# Substitutions in a minibinder against an Amycolatopsis DUF6292 protein

The target was a DUF6292 domain-containing protein from Amycolatopsis.

Target sequence: MDIDDSTPQWRRLCHYVSEVAVAVGVGPEACCCSPDTRANAYIAVEHRIPRYAERDVALLWDEENGWAVAVETGCGEDLLVLHYLDGEITPAPDVVADFLDSVVLSTPAATPHPIG

Starting binder sequence: SSWFYRFAIRVLERVSSGDSKAEEILEILEELERLSELKDLEEVQYTERDLKNRLDDIVRNSNISDEDKDFLLRFIRSFAKFLIYQHELRRRAQ

Here is the predicted structure of the unmutated complex.
Amino acid sequence: MDIDDSTPQWRRLCHYVSEVAVAVGVGPEACCCSPDTRANAYIAVEHRIPRYAERDVALLWDEENGWAVAVETGCGEDLLVLHYLDGEITPAPDVVADFLDSVVLSTPAATPHPIG
Amino acid sequence: SSWFYRFAIRVLERVSSGDSKAEEILEILEELERLSELKDLEEVQYTERDLKNRLDDIVRNSNISDEDKDFLLRFIRSFAKFLIYQHELRRRAQ
Repeated sequence: MDIDDSTPQWRRLCHYVSEVAVAVGVGPEACCCSPDTRANAYIAVEHRIPRYAERDVALLWDEENGWAVAVETGCGEDLLVLHYLDGEITPAPDVVADFLDSVVLSTPAATPHPIG
Repeated sequence: SSWFYRFAIRVLERVSSGDSKAEEILEILEELERLSELKDLEEVQYTERDLKNRLDDIVRNSNISDEDKDFLLRFIRSFAKFLIYQHELRRRAQ
């Protein structure tokens, strides 16, 4: 989130990102936008992906690639992109929310725990 | 540093209108700025966990309301992850 309000287009992007955040169940404190030469954004979501149950999940956005779902890789704090959302770069917030849900549902735990 | 202060005020207004303890919040956010700029991100080698732990300690020792602590801790968590993501973008651009 850029505190300086230097352009109306930047404010519209940040507003759009905040609408997506609401659609995925988090508030504006979970959103950050960067106005660098390629605009980008990050949403820290509360969802867990069963295959990566111990890792935090994020929605990433940039103006070239659109939305993606990623997980933290642990040591080194790199991000592993699992899926890109095909289609529009800035689709409706509900489309992004459905995408995130589909990634969660389509990435099940690799093997059931035999003890439990 | 002045944009951190303006950002802190906006955050406080969204969580608790009329909070007159902005000075303590400002001190917390100034420490965030110092931690995020202490060294270049690669040399500090700080992870999201290390950054979160240090910032959590700062917020928990403050004299602000539990609601404001919870909001600030959630914000700090997201901000720390965003800093790591920005570091990765800069690293890949090189």

All structures and the effects of all substitutions were inferred computationally rather than measured.

## Binder helix 4 and neighbouring helices

The predicted outcome of E48H/Y85A, in helices 3 and 4, was a loss of binding. Neither this design nor the starting one could be placed reliably on the target, so contacts offered no explanation. The starting design remained the incumbent.

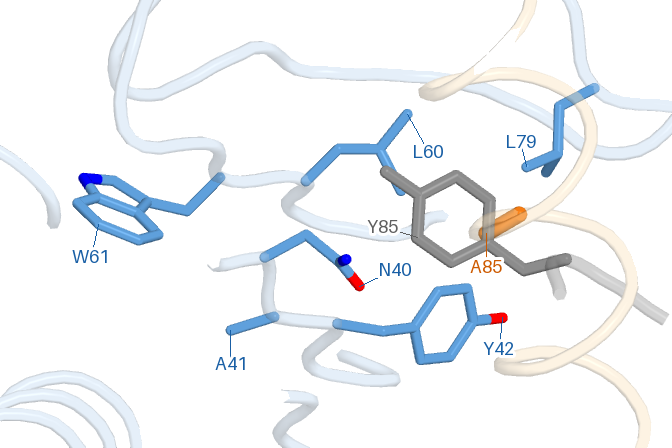
Y85A (old side chain gray, new orange) with target Tyr42, Leu60, Trp61 and Leu79 (blue). Here and below, any dashes link polar atoms that lie close in one sampled model; only those that persist from model to model count as bonds in the text.

Bearing F75V in helix 4, the binder was predicted to bind with about unchanged strength. Its placement remained uncertain, and the substitution was not kept.

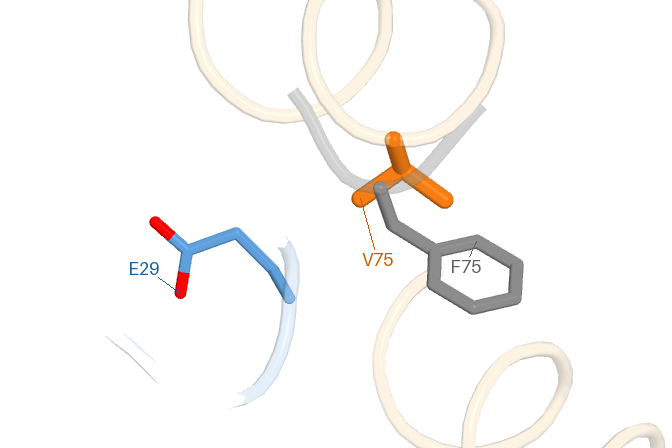
F75V with target Glu29.

All told, the K81G variant was predicted to bind far more strongly, and it became the incumbent. The binder now adopted a defined pose, with Gly81 in helix 4 just grazing target Tyr42 and Glu72. Removing the long, charged side chain probably let the helix approach the target closely.

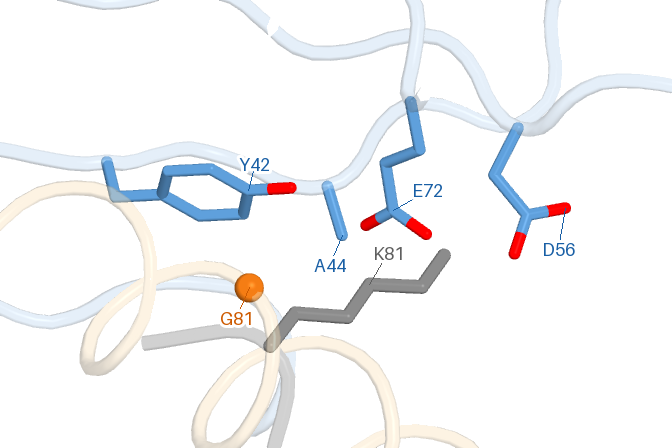
K81G with target Tyr42, Ala44, Asp56 and Glu72.

S1Y/Q45Y/R74Y/L89H greatly weakened predicted binding and was discarded. In the incumbent, Ser1 had no stable partner, Gln45 lay against target Cys75, Arg74 formed a salt bridge with target Glu29, and Leu89 met target Asn40. The variant had no reliable pose. Losing the charge pair may have contributed, but no substitution was isolated.

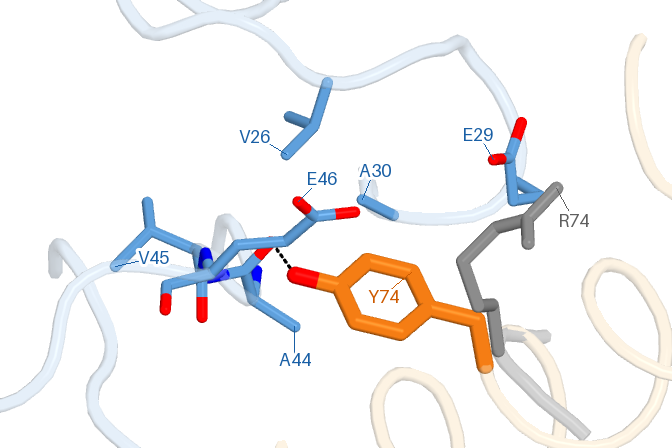
R74Y with target Val26, Glu29, Ala30 and Glu46.

## Target residues Pro28 to Ser34

F7H/F82H was computed to be favorable and was carried forward. In helix 1, Phe7 had only brushed target Pro28 and Glu29, whereas His7 hydrogen-bonded to the Pro28 backbone. In helix 4, His82 preserved the phenylalanine's packing against target Cys32, Cys33, Ser34 and Tyr42 and added a hydrogen bond to target Asn40. Either new bond may have offset the one lost between binder Tyr85 and the target Trp61 backbone.

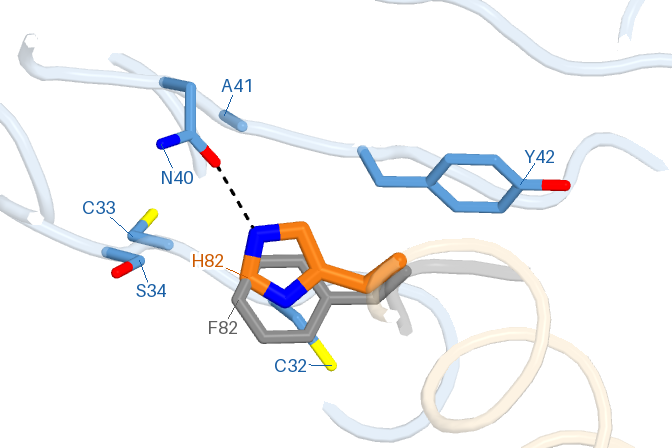
F82H with target Cys32, Cys33, Ser34, Asn40 and Tyr42.

The outcome of W3A was no real change in predicted binding, and the incumbent stood. Trp3 in helix 1 had covered target Cys31 to Cys33, while Ala3 scarcely reached target Asp5 and Trp10. Binder Tyr85 regained its backbone bond to target Trp61, so the lost packing was apparently either dispensable or compensated.

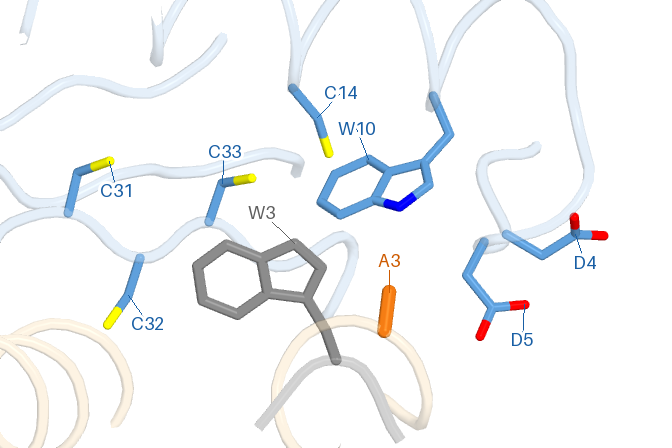
W3A with target Asp5, Trp10 and Cys31 to Cys33.

## Around target Asn40, Leu60 and Asp62

With K39L/L89F, the binder was expected to bind far less strongly, and both substitutions were dropped. Loop position 39 made no lasting contact in either form. Binder residue 89 shifted from target Asn40 to Arg38 and Asp62, charged neighbours that may have suited a large nonpolar ring poorly.

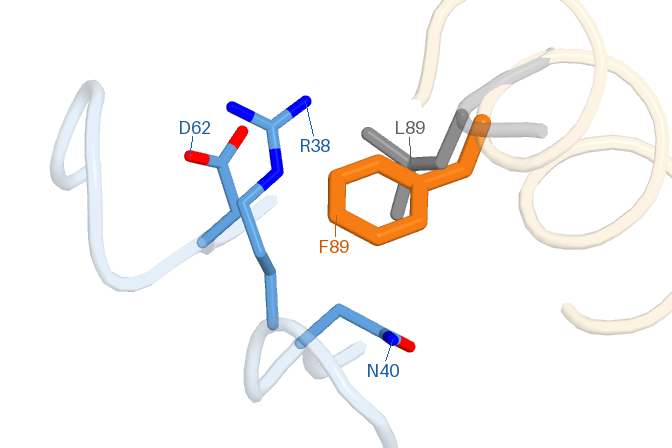
L89F with target Arg38, Asn40 and Asp62.

The Y85F variant bound more strongly in the prediction and became the incumbent. Phe85 gave up the tyrosine's hydrogen bond to target Asp62, kept its packing against target Leu60 and Leu79, and added target Trp61. This largely hydrophobic patch seemed to favor the ring without its hydroxyl, whose bond may not have repaid the cost of shedding water.

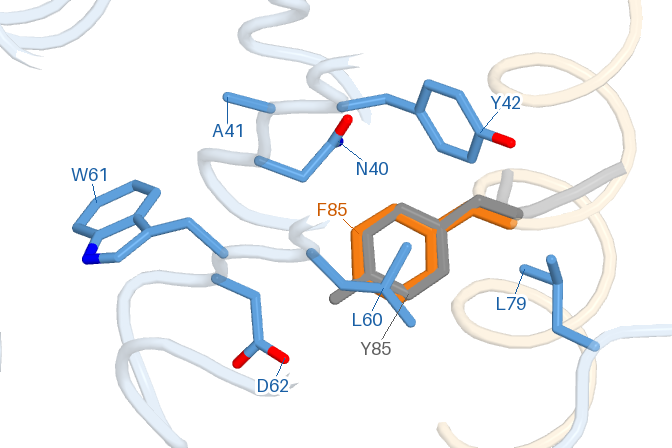
Y85F with target Leu60, Trp61, Asp62 and Leu79.

H82L/A93N weakened modelled binding and was rejected. Leu82 still packed against target Cys32, Cys33 and Tyr42, but it lost target Ser34 and met target Asn40 and Ala41 without hydrogen bonding. Near the end of helix 4, Asn93 replaced a faint contact with target Thr37 by a bond to target Arg38. The missing histidine bond plausibly outweighed that addition.

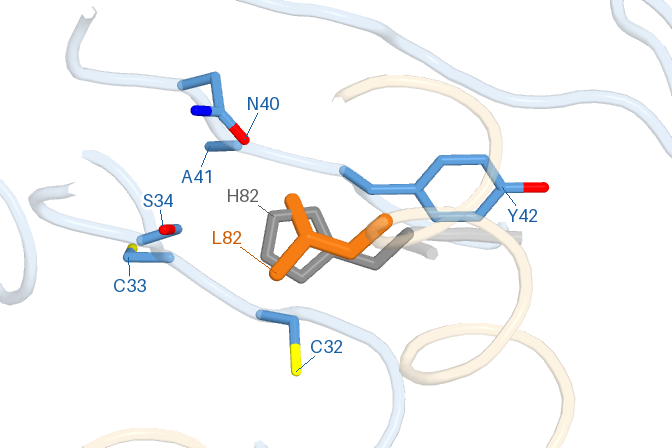
H82L with target Cys32, Cys33, Asn40, Ala41 and Tyr42.

## The target loop from Glu72 to Leu79

Q45R, in helix 3, was computed to be unfavorable and was not kept. Gln45 had only skimmed target Glu77, whereas Arg45 lay against target Gly76 and bonded to its backbone. However, binder Trp3 lost target Trp10 and Cys33, and binder Arg6 lost its salt bridge to target Asp5, suggesting that the longer side chain displaced the binder.

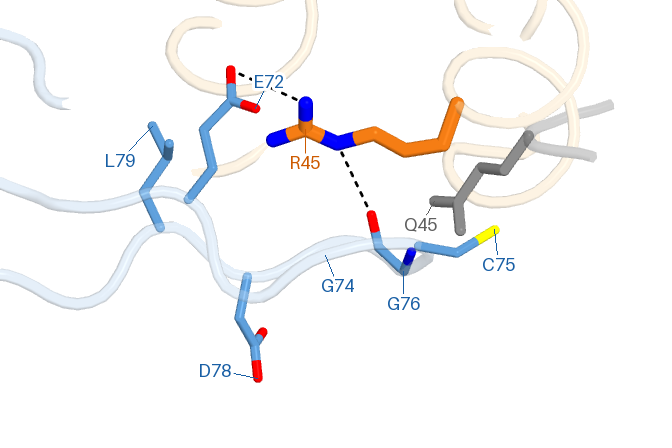
Q45R, with the old binder laid onto the new pose, and target Gly74, Cys75 and Gly76.

The predicted outcome of R49L/F75L/I84H/F85W was a gain in binding, and all four were retained. Leu49 gave up the arginine's contacts with target Cys75 and Glu77, while Leu75 packed more fully against target Glu29 than Phe75 had. His84 traded some of isoleucine's loop packing for hydrogen bonds to target Glu72 and the Glu77 backbone. Trp85 stayed against target Leu60 and Leu79 and added backbone bonds to target Ala41 and Trp61.

Binder Leu41, Glu42 and Gln45 also gained contacts with the loop, while binder Trp3 lost packing. The new hydrogen bonds could explain the gain, although no single substitution could be credited.

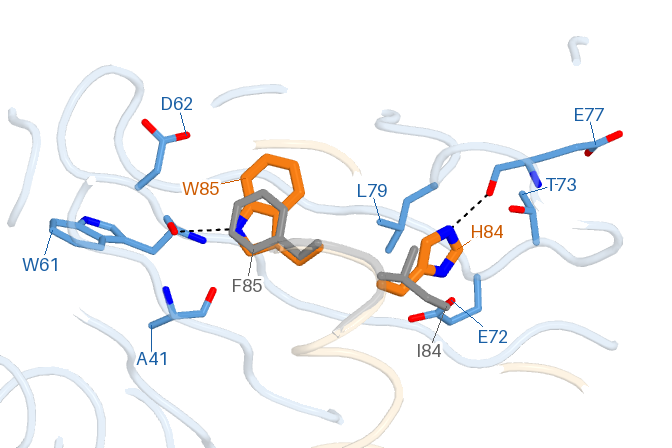
F85W and I84H with target Ala41, Trp61, Glu72 and Glu77.

Bearing Q45R on this new background, the binder was again predicted to bind less strongly, so glutamine stayed. Gln45 had bonded to the backbone of target Thr73, Cys75 and Gly76, but Arg45 hardly reached Gly76, and binder Leu41 and Glu42 lost their loop contacts. The shorter amide, both a donor and an acceptor, probably matched this backbone better.

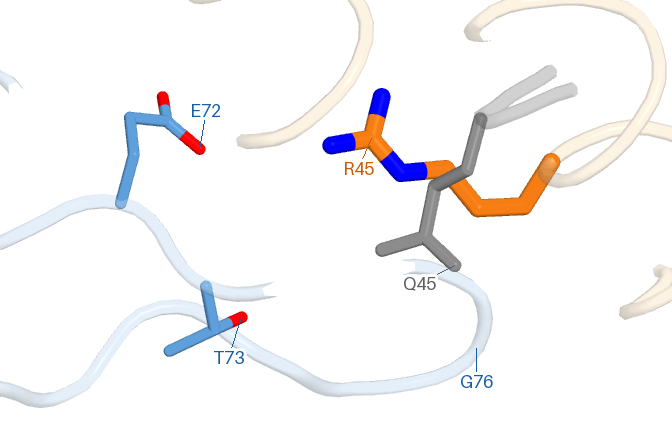
Q45R, with the old binder laid onto the new pose, and target Glu72, Thr73 and Gly76.

## The target-facing side of helix 4

Overall, the W85F/Q86R variant was expected to bind more weakly and was set aside. Phe85 lacked tryptophan's backbone bonds and its contact with target Leu79. Arg86 kept glutamine's bond to target Ser34 and added a salt bridge to target Asp36. This apparently did not make up for the losses at position 85 and the loosening of binder Glu42 and Gln45 from the target loop.

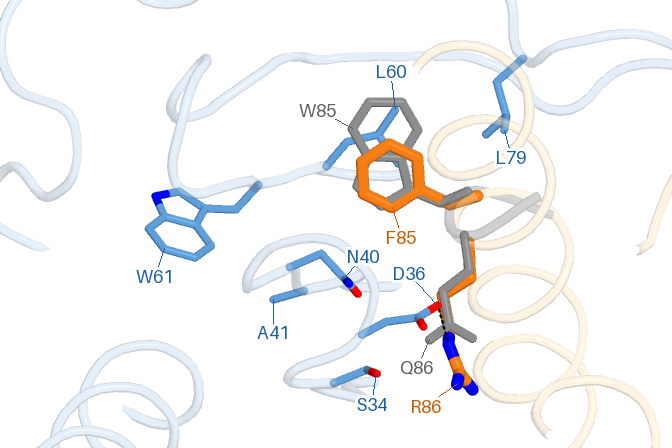
W85F and Q86R with target Ser34, Asp36, Ala41, Leu60 and Trp61.

L41V/L89Q strengthened predicted binding and gave the next incumbent. Val41 in helix 3 rested on target Gly76, as leucine had. Leu89 had pressed against target Asn40 and Asp62, whereas Gln89 lightly touched target Thr37, Arg38 and Asp62. A polar side chain may have suited this polar edge, but the contacts did not clearly explain the gain.

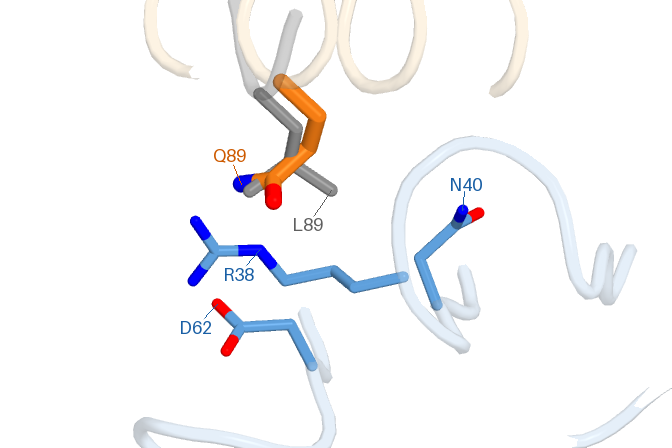
L89Q with target Arg38, Asn40 and Asp62.

Q86R alone was computed to be strongly unfavorable and was rejected. Gln86 had hydrogen-bonded to target Ser34 and Asp36; Arg86 instead packed against the former and formed a salt bridge with the latter. Binder Val41, Glu42 and Gln45 all lost loop contacts, suggesting that accommodating arginine disturbed helix 3.

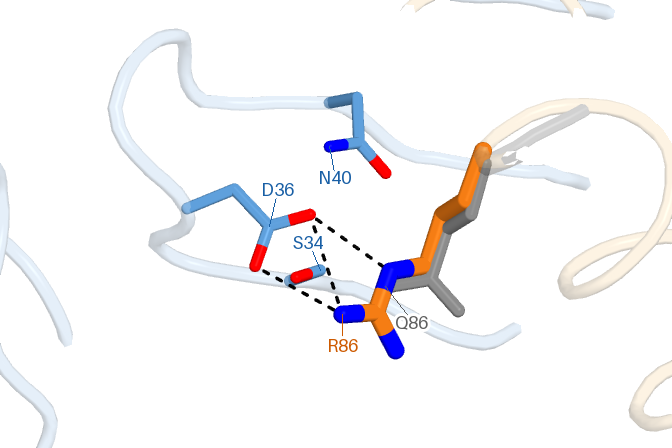
Q86R with target Ser34, Asp36 and Asn40.

The modelled outcome of E42W/H82T/H84Y/R90H was a large loss of binding, leaving the incumbent in place. Trp42 lost glutamate's contact with target Cys75, and Thr82 retained only target Cys32. Tyr84 lay along target Glu77 to Leu79 without histidine's hydrogen bonds, and His90 lacked arginine's salt bridge to target Asp36. Any of these losses could have contributed.

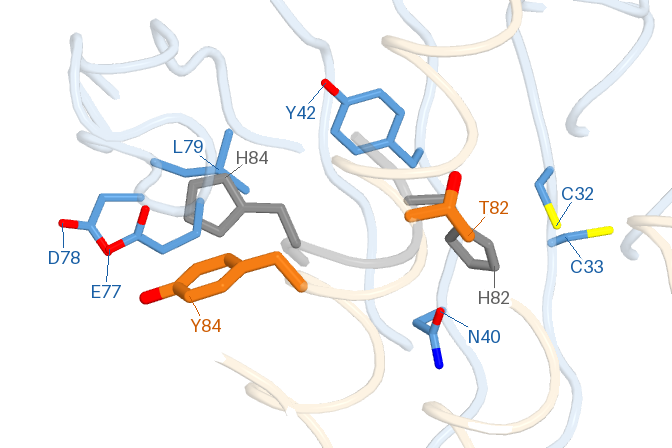
H84Y and H82T with target Cys32, Asn40, Tyr42, Glu77 and Leu79.

Carrying H82F/W85I/Q89H/R90L, the binder was predicted to bind far less strongly, and the design was discarded. It could no longer be positioned reliably, so its contacts were unknown. Replacing hydrogen-bonding His82 and Trp85 together with salt-bridging Arg90 probably removed too much of helix 4's anchoring.

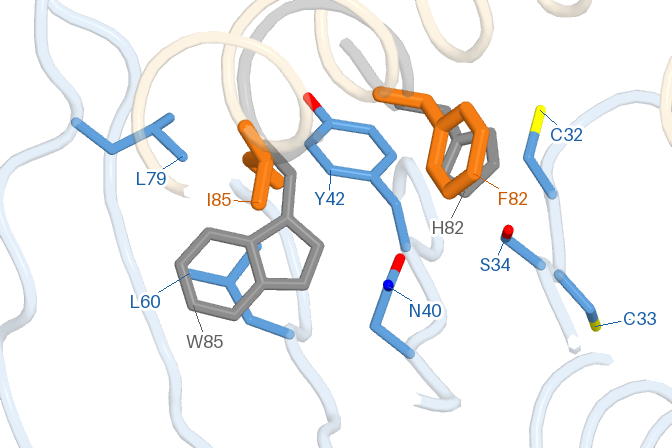
H82F and W85I with target Cys32, Asn40, Tyr42, Leu60 and Leu79.

On balance, the F71I/H84I variant bound more weakly in the prediction and was not kept. Ile71 met target Glu29, as phenylalanine had. Ile84 retained target Leu79 but could not bond to target Glu72 or Glu77, and binder Gln45 and Trp85 lost backbone bonds to target Thr73 and Ala41, respectively. H84I was thus the likelier cause, though it was not tested alone.

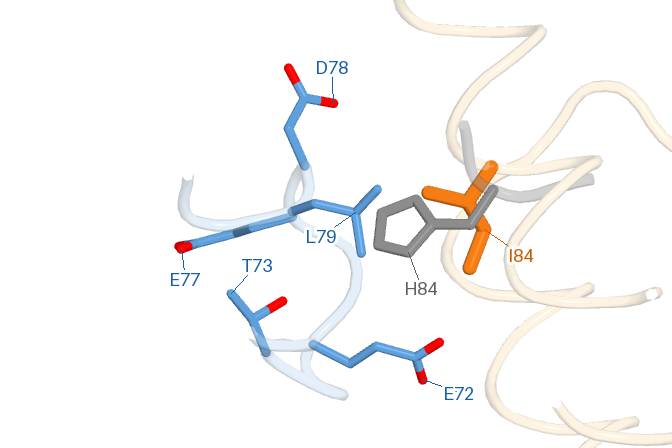
H84I with target Glu72, Glu77 and Leu79.

## The whole interface

The best design was the incumbent established by L41V/L89Q. It carried F7H/L41V/R49L/F75L/K81G/F82H/I84H/Y85W/L89Q, had a confidently modelled interface, and was predicted to bind far more strongly than the starting design.

Final binder sequence: SSWFYRHAIRVLERVSSGDSKAEEILEILEELERLSELKDVEEVQYTELDLKNRLDDIVRNSNISDEDKDFLLRLIRSFAGHLHWQHEQRRRAQ

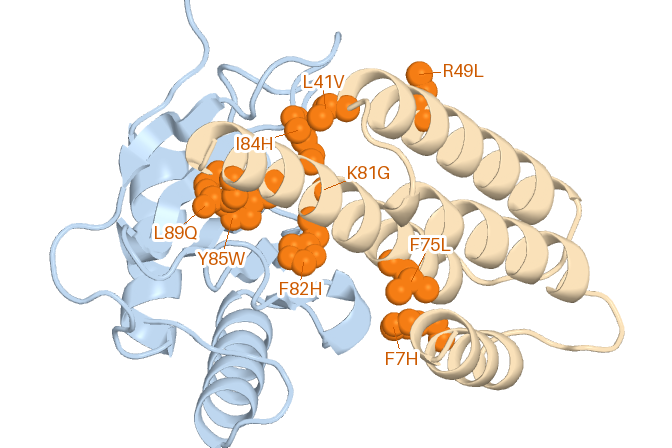
The final complex, with the target pale blue, the binder pale orange and side chains that differ from the start as orange spheres.

The predictions favored an interface carried by binder helix 4, with glycine at 81 and an aromatic ring at 85 against target Leu60 and Leu79. Phenylalanine outperformed tyrosine there, and tryptophan added backbone bonds. Histidines at 82 and 84 combined packing with hydrogen bonding, although they, like Trp85 and polar Gln89, were assessed only alongside other substitutions. Glutamine was favored at 45, facing the target loop backbone, and at 86, facing target Ser34 and Asp36.

Basic binder residues complemented the acidic surroundings: Arg74 paired with target Glu29 and Glu46, Lys52 and Arg77 with target Asp56, Arg90 with target Asp36, and Arg91 with target Asp78. Even so, the predictions argued against lysine at 81 and arginine at 45 or 86. More tentatively, they disfavored a ring at 89 and replacement of the histidines at 82 and 84.